Side-chain swaps in an antibody against a Clostridium DUF2922 protein

The target is a DUF2922 domain-containing protein from Clostridium: MESKVLVMTFKNEQGKKVNVRLGNVKEGLTDAQVANAMDVVLSSNILLTTGGDIAAKEDAQIVTTNTSPFTVK

The starting binder is an antibody Fv: VH: QVQLVQSGAEVKKPGSSVKVSCKASGGTFSNFAISWVRQAPGQGLEWMGGILILLGSTNYAQKFQGRVTITADESTSTAYMELSSLRSEDTAVYYCARTYGNDGKPQLFFSHALGIWGQGTTVTVSS VL: QSALTQPASVSASPGQSITISCTGTSSDVRYLDYASWYQQHPGKAPKLLIFDFSKRPSGVSHRFSGSKSGNTASLTISGLQAEDEADYYCSSLASFQTKVFGTGTKVTVL

This is the structural model for those sequences.
């Protein structure tokens, strides 16, 4: 089965990378939708990191996983 | 006015599935998150899971992982919750709830409080 | 999933104030920044009273106030009235993208 995870990468106030992962995202996400989502994360105080608040956008990608089971009995 | 209207009561046998709908009116559907919360008779509220409609992303409470599927149809402004492998302890009132907030910004976290609630759907599981 | 602990019941006379506690077992206090409180009368859907631990939605009486300290969020109902007799639930994040409700508190107006 195929699953899609949106991985949004930020830097915190100490310059360390922080990943925010959203599972089961829909098909056809645009750059604008992802950028808007990242802007929402930047304006939020929800994430507490060891290096301070989320401070800057770094990048984003879709990670797709396919699982193909074998019959082994 | 923002309003959530749920589908009607259901009576189900153990081992079957139920799918409850939640139609939203008013506001911009895709800017909000929908959560599903249940309440067994005489018991407290239990968060089951939710959907971040803009991105389609779903998250489920561990207890329901593998049995619950939450979806949304943006063209009809309707969210759905399907619970499979029903047991008698799944007898409860099932609520949908939309996040509190204005239409100006997408809501991308389940941290937002649940501001608008549907009327509830009673699901009874009996043999 | 972690539960938020509330007293099972609280009672007071009309005009008095009560405070309901909501205590988490998590060491991560950021989750209580998003604590919310709900009132539920018998047979009705819950109603939001407090969000972001201390803010009131439009239309909610100023008699309801919220606060937090450490790993405890608190709801205060001042000037208790007969219609305040209901069940009260807190809620917060259980993890980054999941929620949990408190155990619930029945408020009785004597």
């Amino acid at each position: 089965m195929e699953s899609k995870v949106l991985v949004m990468t930020f830097k915190n106030e100490q310059g360390k990378k922080v990943n925010v992962r959203l599972g089961n995202v829909k098909e056809g996400l645009t750059d604008a939708q992802v950028a808007n989502a990242m802007d929402v994360v930047l304006s939020s105080n929800i994430l507490l990191t060891t290096g301070g608040d989320i401070a800057a956008k770094e990048d984003a990608q879709i990670v797709t996983t396919n699982t193909s089971p074998f019959t082994v009995k | 006015q923002v309003q959530l209207v749920q589908s009607g009561a259901e009576v189900k046998k153990p081992g079957s599935s139920v799918k409850v709908s939640c139609k939203a009116s008013g506001g911009t559907f895709s800017n909000f998150a929908i959560s599903w919360v249940r309440q067994a008779p005489g018991q407290g509220l239990e968060w089951m899971g939710g959907i971040l409609i803009l991105l389609g992303s779903t998250n489920y409470a561990q207890k329901f992982q593998g049995r619950v599927t939450i979806t949304a149809d943006e063209s009809t402004s309707t969210a759905y919750m399907e619970l499979s492998s029903l047991r008698s302890e799944d007898t409860a009132v099932y609520y949908c709830a939309r996040t509190y907030g204005n239409d100006g910004k997408p809501q991308l976290f389940f941290s937002h409080a649940l501001g608008i609630w549907g009327q509830g759907t009673t699901v009874t599981v009996s043999s | 999933q972690s539960a938020l602990t509330q007293p099972a019941s609280v009672s007071a006379s009309p005009g008095q104030s009560i405070t309901i506690s909501c205590t988490g077992t998590s060491s991560d206090v950021r989750y209580l920044d998003y604590a919310s409180w709900y009132q539920q009368h018998p047979g009705k859907a819950p109603k939001l009273l407090i969000f972001d631990f201390s803010k009131r939605p439009s239309g909610v009486s100023h008699r309801f106030s919220g606060s937090k300290s450490g790993n405890t969020a608190s709801l205060t109902i001042s000037g208790l009235q007969a219609e305040d007799e209901a069940d009260y639930y807190c809620s917060s994040l259980a993890s980054f993208q999941t929620k949990v409700f408190g155990t619930g508190t029945k408020v009785t107006v004597l």

Binder residues are marked HC (heavy chain) or LC (light chain), and unmarked residues belong to the target. Numbering is sequential along each chain, not an antibody scheme. All structures here are predictions, and the outcomes are computed from them, not measured.

The site includes a strand (Val20 to Gly23), the following loop (Asn24 to Leu29), a helix face (Gln33 to Ser44) and a loop bearing Ile46, Leu47 and Leu48. At the start, CDR-H2 lies along the strand's end and the first loop, CDR-H3 meets the helix, and the LC gathers around Ile46.

1. The first design combines HC P106Q and HC F109L. In the starting Fv, the proline rests against Asn36 and Val40, and the phenylalanine against Val41 and Ile46. Predicted affinity is about level, so the start remains the working design. Both new side chains only graze the helix, while HC Leu54 picks up Gln33 and LC Gln97 picks up Leu22, which may offset the loss.

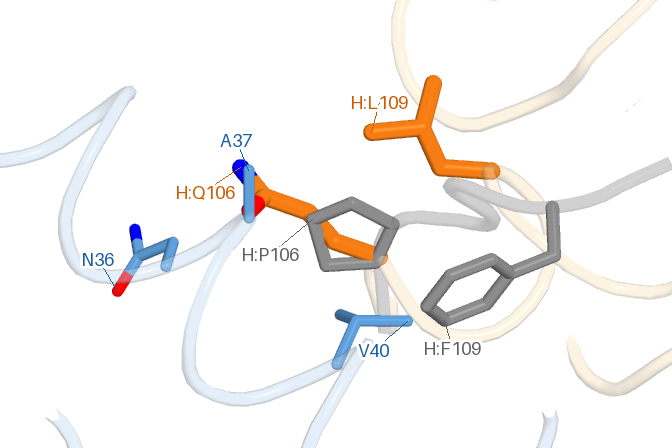
HC F109L and HC P106Q near Asn36, Ala37 and Val40, with the old binder overlaid on the new pose (old side chains gray, new ones orange, target residues blue). Only one of the repeated predictions is pictured each time, with dashes for its possible hydrogen bonds; only those that persist from model to model count as bonds in the text.

2. HC L55Y replaces a CDR-H2 leucine that touches Leu29 and shares a backbone-to-backbone hydrogen bond with Lys26. The swap is predicted to boost binding and enters the working design. Tyrosine keeps both interactions, reaches Gln33 and Ala37, and hydrogen-bonds to the Gln33 backbone. Its longer ring probably bridges loop and helix, with the hydroxyl adding a polar anchor.

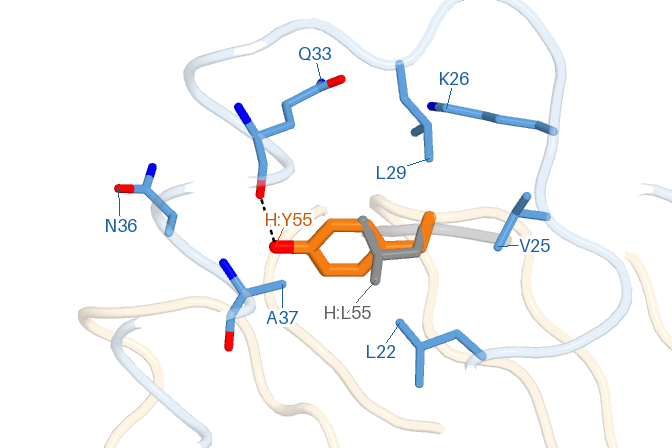
HC L55Y with target residues including Lys26, Leu29, Gln33 and Ala37.

3. HC L54G removes the side chain next door, at a residue whose backbone hydrogen-bonds to Lys26. Predicted affinity rises, and the swap is kept. The glycine backbone bonds to both Lys26 and Gln33. Elsewhere, HC Pro106 settles back against Asn36 and Val40, and LC Arg30 bonds to the Asn45 backbone. Glycine's small size and flexibility may let the loop seat more closely.

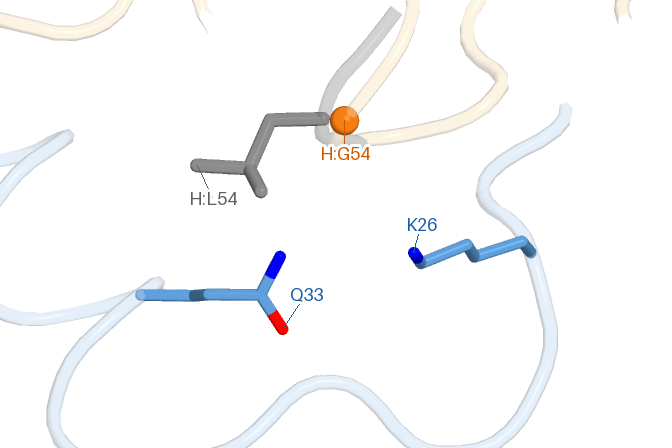
HC L54G beside Lys26 and Gln33.

4. HC P106V and LC L93I alter the CDR-H3 proline lying on Asn36 and Val40 and a CDR-L3 leucine lying on Ile46. The prediction hardly moves, and neither is adopted. Valine only skims the proline's partners, while isoleucine still meets Ile46. The proline's close fit seems to contribute little.

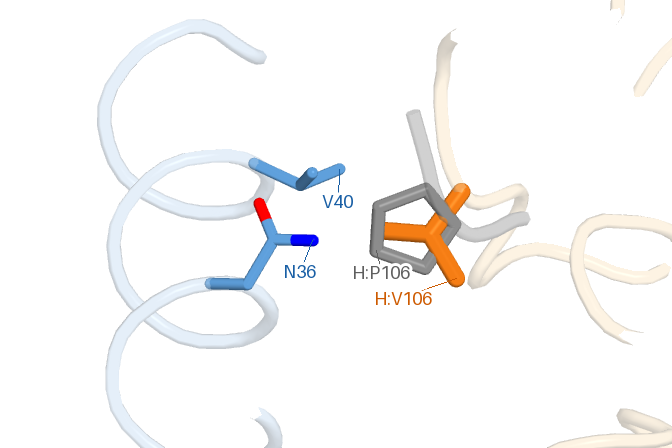
HC P106V beside Asn36 and Val40.

5. HC G56A comes with LC F96Y. The CDR-H2 glycine brushes Asn24, Val25 and Lys26, and the CDR-L3 phenylalanine contacts Val20, Ile46 and Leu47. Predicted affinity falls sharply, and both swaps are dropped. Alanine presses on Lys26, tyrosine loses Val20, and LC Gln97 gains a bond to the Arg21 backbone. Crowding in CDR-H2 or a hydroxyl in a nonpolar patch could be responsible, but this design cannot separate them.

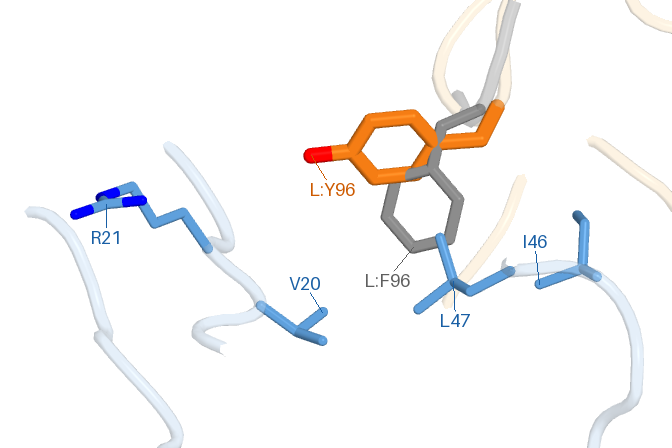
LC F96Y with Val20, Arg21, Ile46 and Leu47.

6. LC L93I now appears alone, changing the branching of the leucine on Ile46. Computed binding is about the same, so the working design stands. This time isoleucine has no consistent target contact, suggesting that the interface depends little on this one.

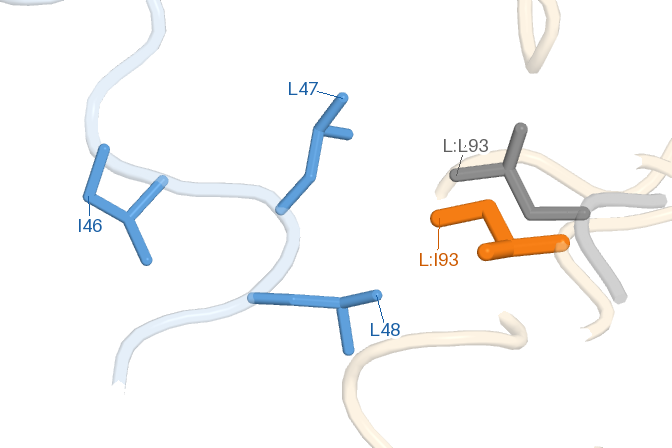
LC L93I near Ile46, Leu47 and Leu48.

7. HC G56S puts a small polar side chain where glycine skirts Asn24 to Lys26. The design is predicted to bind more weakly and is set aside. Serine lies against Lys26, but an added contact need not help. The loop may require the clearance or unusual backbone angles that glycine allows.

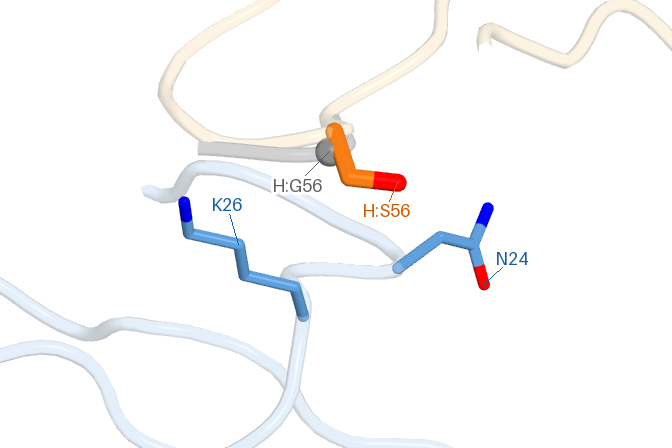
HC G56S beside Asn24 and Lys26.

8. HC P106T exchanges the proline on Asn36 and Val40 for threonine. Predicted affinity is essentially unchanged, and proline stays. Threonine retains only a light touch on Asn36, again suggesting a tolerant position.

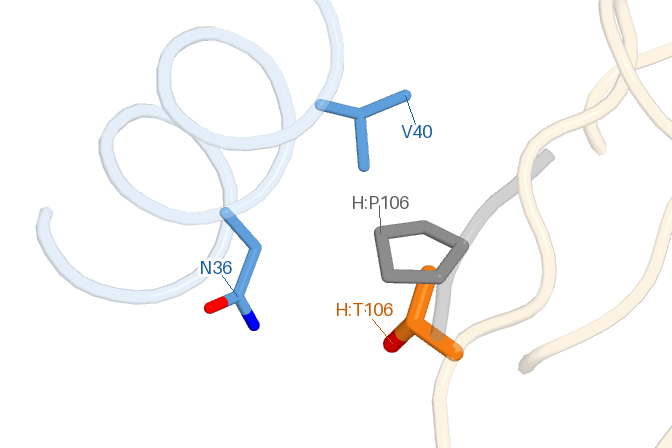
HC P106T near Asn36 and Val40.

9. HC G56M places a long, flexible side chain at the glycine bordering Asn24 to Lys26. It is computed to be strongly unfavorable and is discarded. Methionine contacts Lys26, while HC Gly54 loses its Gln33 bond and HC Pro106 leaves Asn36 and Val40. HC Leu108 gains Leu22 and HC Phe109 gains Val40, so the added bulk appears to shift the binder's seating.

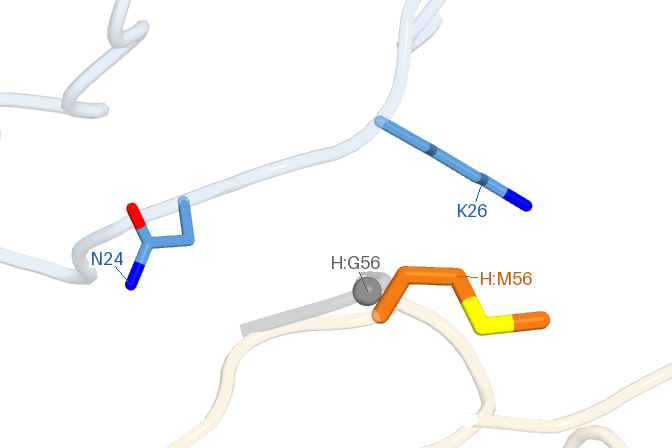
HC G56M beside Asn24 and Lys26.

10. LC F96L trades the ring touching Val20, Ile46 and Leu47 for a smaller hydrophobic group. The design comes out about even in the prediction, and phenylalanine is retained. Leucine gives up Val20 but holds Ile46 and Leu47, so nonpolar cover of that pair may be enough.

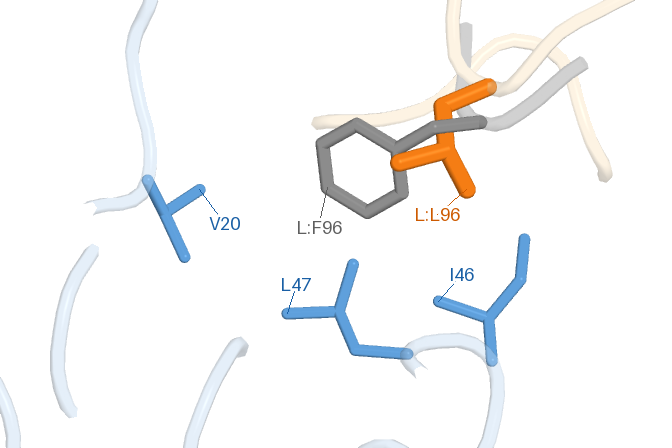
LC F96L with Val20, Ile46 and Leu47.

11. HC Y55S replaces the tyrosine that, in the working design, contacts Leu22, Leu29, Gln33 and Ala37 and bonds to the backbones of Lys26 and Gln33. Predicted affinity falls steeply, so tyrosine stays. The variant cannot be placed reliably on the target, leaving its contacts unknown. Serine has a hydroxyl too, but presumably lacks the reach and surface to span loop and helix.

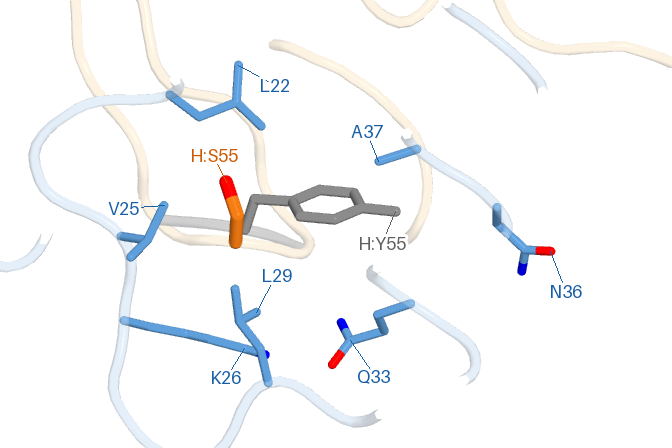
HC Y55S, overlaid on the earlier design's pose, near Leu22, Lys26, Leu29, Gln33 and Ala37.

12. HC F109N puts an amide in place of the CDR-H3 ring on Val41 and Ile46. The swap is predicted to diminish binding and is not kept. Asparagine finds no lasting partner, although HC Ser57 gains Leu22. Since leucine is tolerated in design 1, albeit alongside another swap, nonpolar character may matter more than the ring itself.

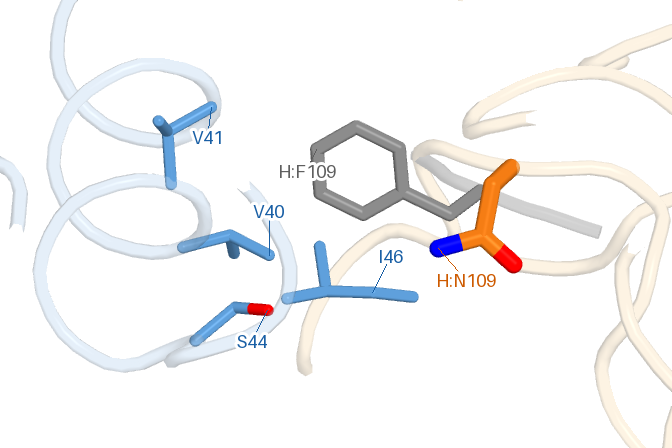
HC F109N with Val40, Val41, Ser44 and Ile46.

13. LC Y31T shortens a CDR-L1 tyrosine that just reaches Ile46. The computed effect is neutral, leaving the working design as it is. Threonine makes no stable contact, and HC Ser57 picks up Leu22. There is probably little here to lose.

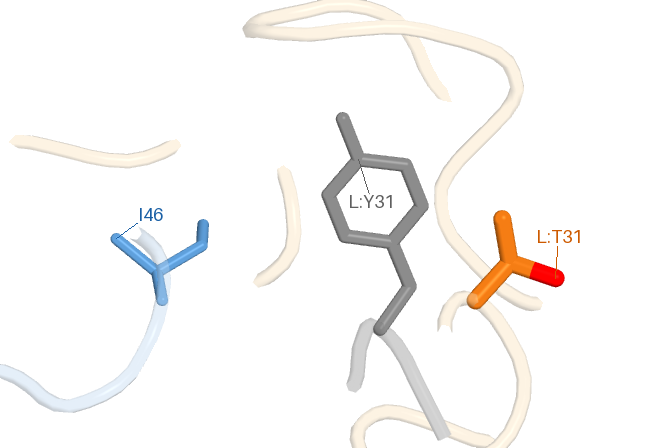
LC Y31T near Ile46.

14. HC G56S is paired with LC R30I. The glycine borders Asn24 to Lys26, while the CDR-L1 arginine bonds to the Asn45 and Leu47 backbones, lies along Leu48 and forms a salt bridge with Asp53. The design comes out far behind in the prediction and is dropped. Serine again meets Lys26, and isoleucine holds none of the arginine's contacts. The fall exceeds that for serine alone in design 7, suggesting that arginine's reach and charge count.

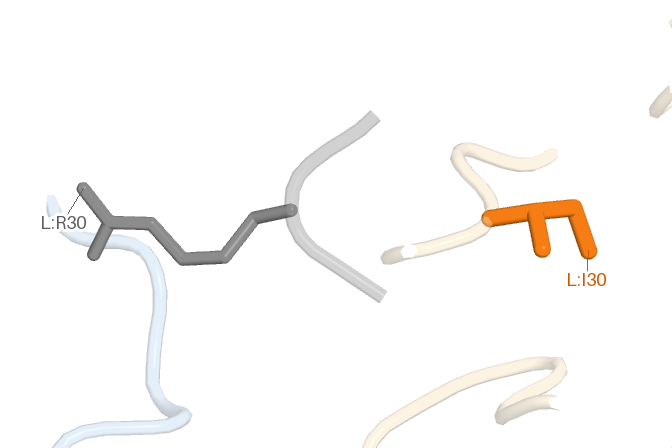
LC R30I, with the old binder overlaid on the new pose and no target residue near enough to draw.

15. HC L108K and LC F96Q replace the CDR-H3 leucine on Ala37 and Val40 and the phenylalanine on Val20, Ile46 and Leu47. The pair is computed to be unfavorable, and neither carries forward. Lysine only grazes Val40, and glutamine keeps just Ile46. HC Thr58 and HC Pro106 lose contacts, though others form on the helix. Polar groups probably suit these greasy surfaces poorly, but neither swap can be singled out.

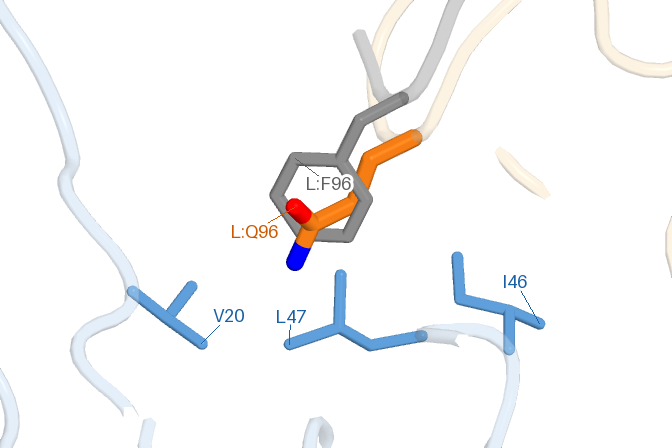
LC F96Q with Val20, Ile46 and Leu47.

16. HC L108Y and HC S111H both lie in CDR-H3, where the leucine contacts Ala37 and Val40 and the serine brushes Ile46. The design is predicted to bind more tightly and becomes the working design. Tyrosine has no persistent contact, while histidine nestles against Ser44 and Ile46. HC Phe109 leaves Ile46 for Leu22 and Ala37, HC Tyr55 adds a bond to the Ala37 backbone, and HC Pro106 loses Val40. The gain may reflect histidine's reach, the rearranged loop or both, as neither swap is tested alone.

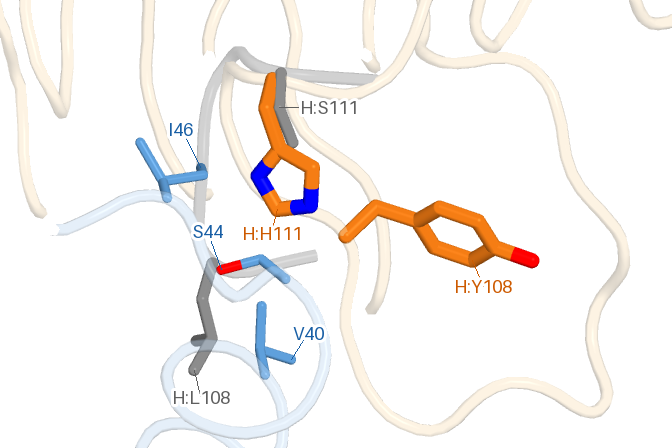
HC L108Y and HC S111H near Val40, Ser44 and Ile46, with the old binder overlaid on the new pose.

17. HC Y55A and LC Y34R replace two tyrosines. The first spans Lys26, Leu29, Gln33 and Ala37. The second, in CDR-L1, contacts Ser44 and Ile46 and bonds to the Ser44 backbone. The pair is predicted to diminish binding greatly and is rejected. Alanine keeps only the Lys26 backbone bond, and arginine scarcely meets Ser44 and Ile46. HC Gly54, HC Pro106 and HC His111 lose contacts, while HC Tyr108 and HC Phe109 gain some. Losing the HC ring probably hurts, as in design 11, though the LC swap may contribute.

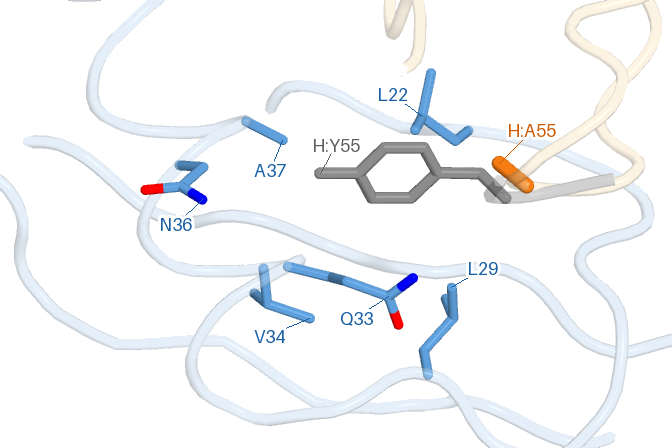
HC Y55A with target residues including Leu29, Gln33 and Ala37.

Design 16 is the best overall, carrying HC L54G, HC L55Y, HC L108Y and HC S111H. Its interface is modelled with confidence, and it comes out far ahead of the start in the prediction.

Its sequence is: VH: QVQLVQSGAEVKKPGSSVKVSCKASGGTFSNFAISWVRQAPGQGLEWMGGILIGYGSTNYAQKFQGRVTITADESTSTAYMELSSLRSEDTAVYYCARTYGNDGKPQYFFHHALGIWGQGTTVTVSS VL: QSALTQPASVSASPGQSITISCTGTSSDVRYLDYASWYQQHPGKAPKLLIFDFSKRPSGVSHRFSGSKSGNTASLTISGLQAEDEADYYCSSLASFQTKVFGTGTKVTVL

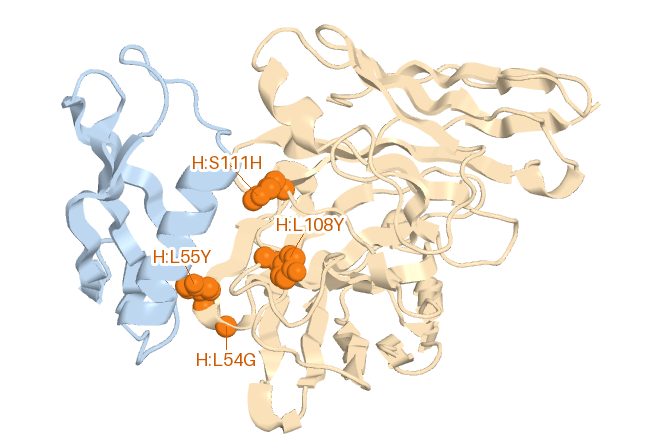
The whole final complex, with the target pale blue, the binder pale orange and side chains that differ from the start as orange spheres.

Against this target, the predictions favor a CDR-H2 with HC Tyr55 reaching from Leu29 to the helix, flanked by glycines. HC Gly54 offers backbone hydrogen bonds to Lys26 and Gln33, and every design replacing HC Gly56 falls behind. They also favor hydrophobic side chains at HC 109 and LC 96 and, on evidence from paired swaps, LC Arg30 facing Asp53 and HC Tyr108 together with HC His111. HC 106, LC 31 and LC 93 tolerate the swaps tried without gaining from them. The changes to avoid are shrinking HC Tyr55, adding a side chain at HC 56, and putting amides or charges in place of the hydrophobic groups that cover Val40, Val41, Ile46 and Leu47.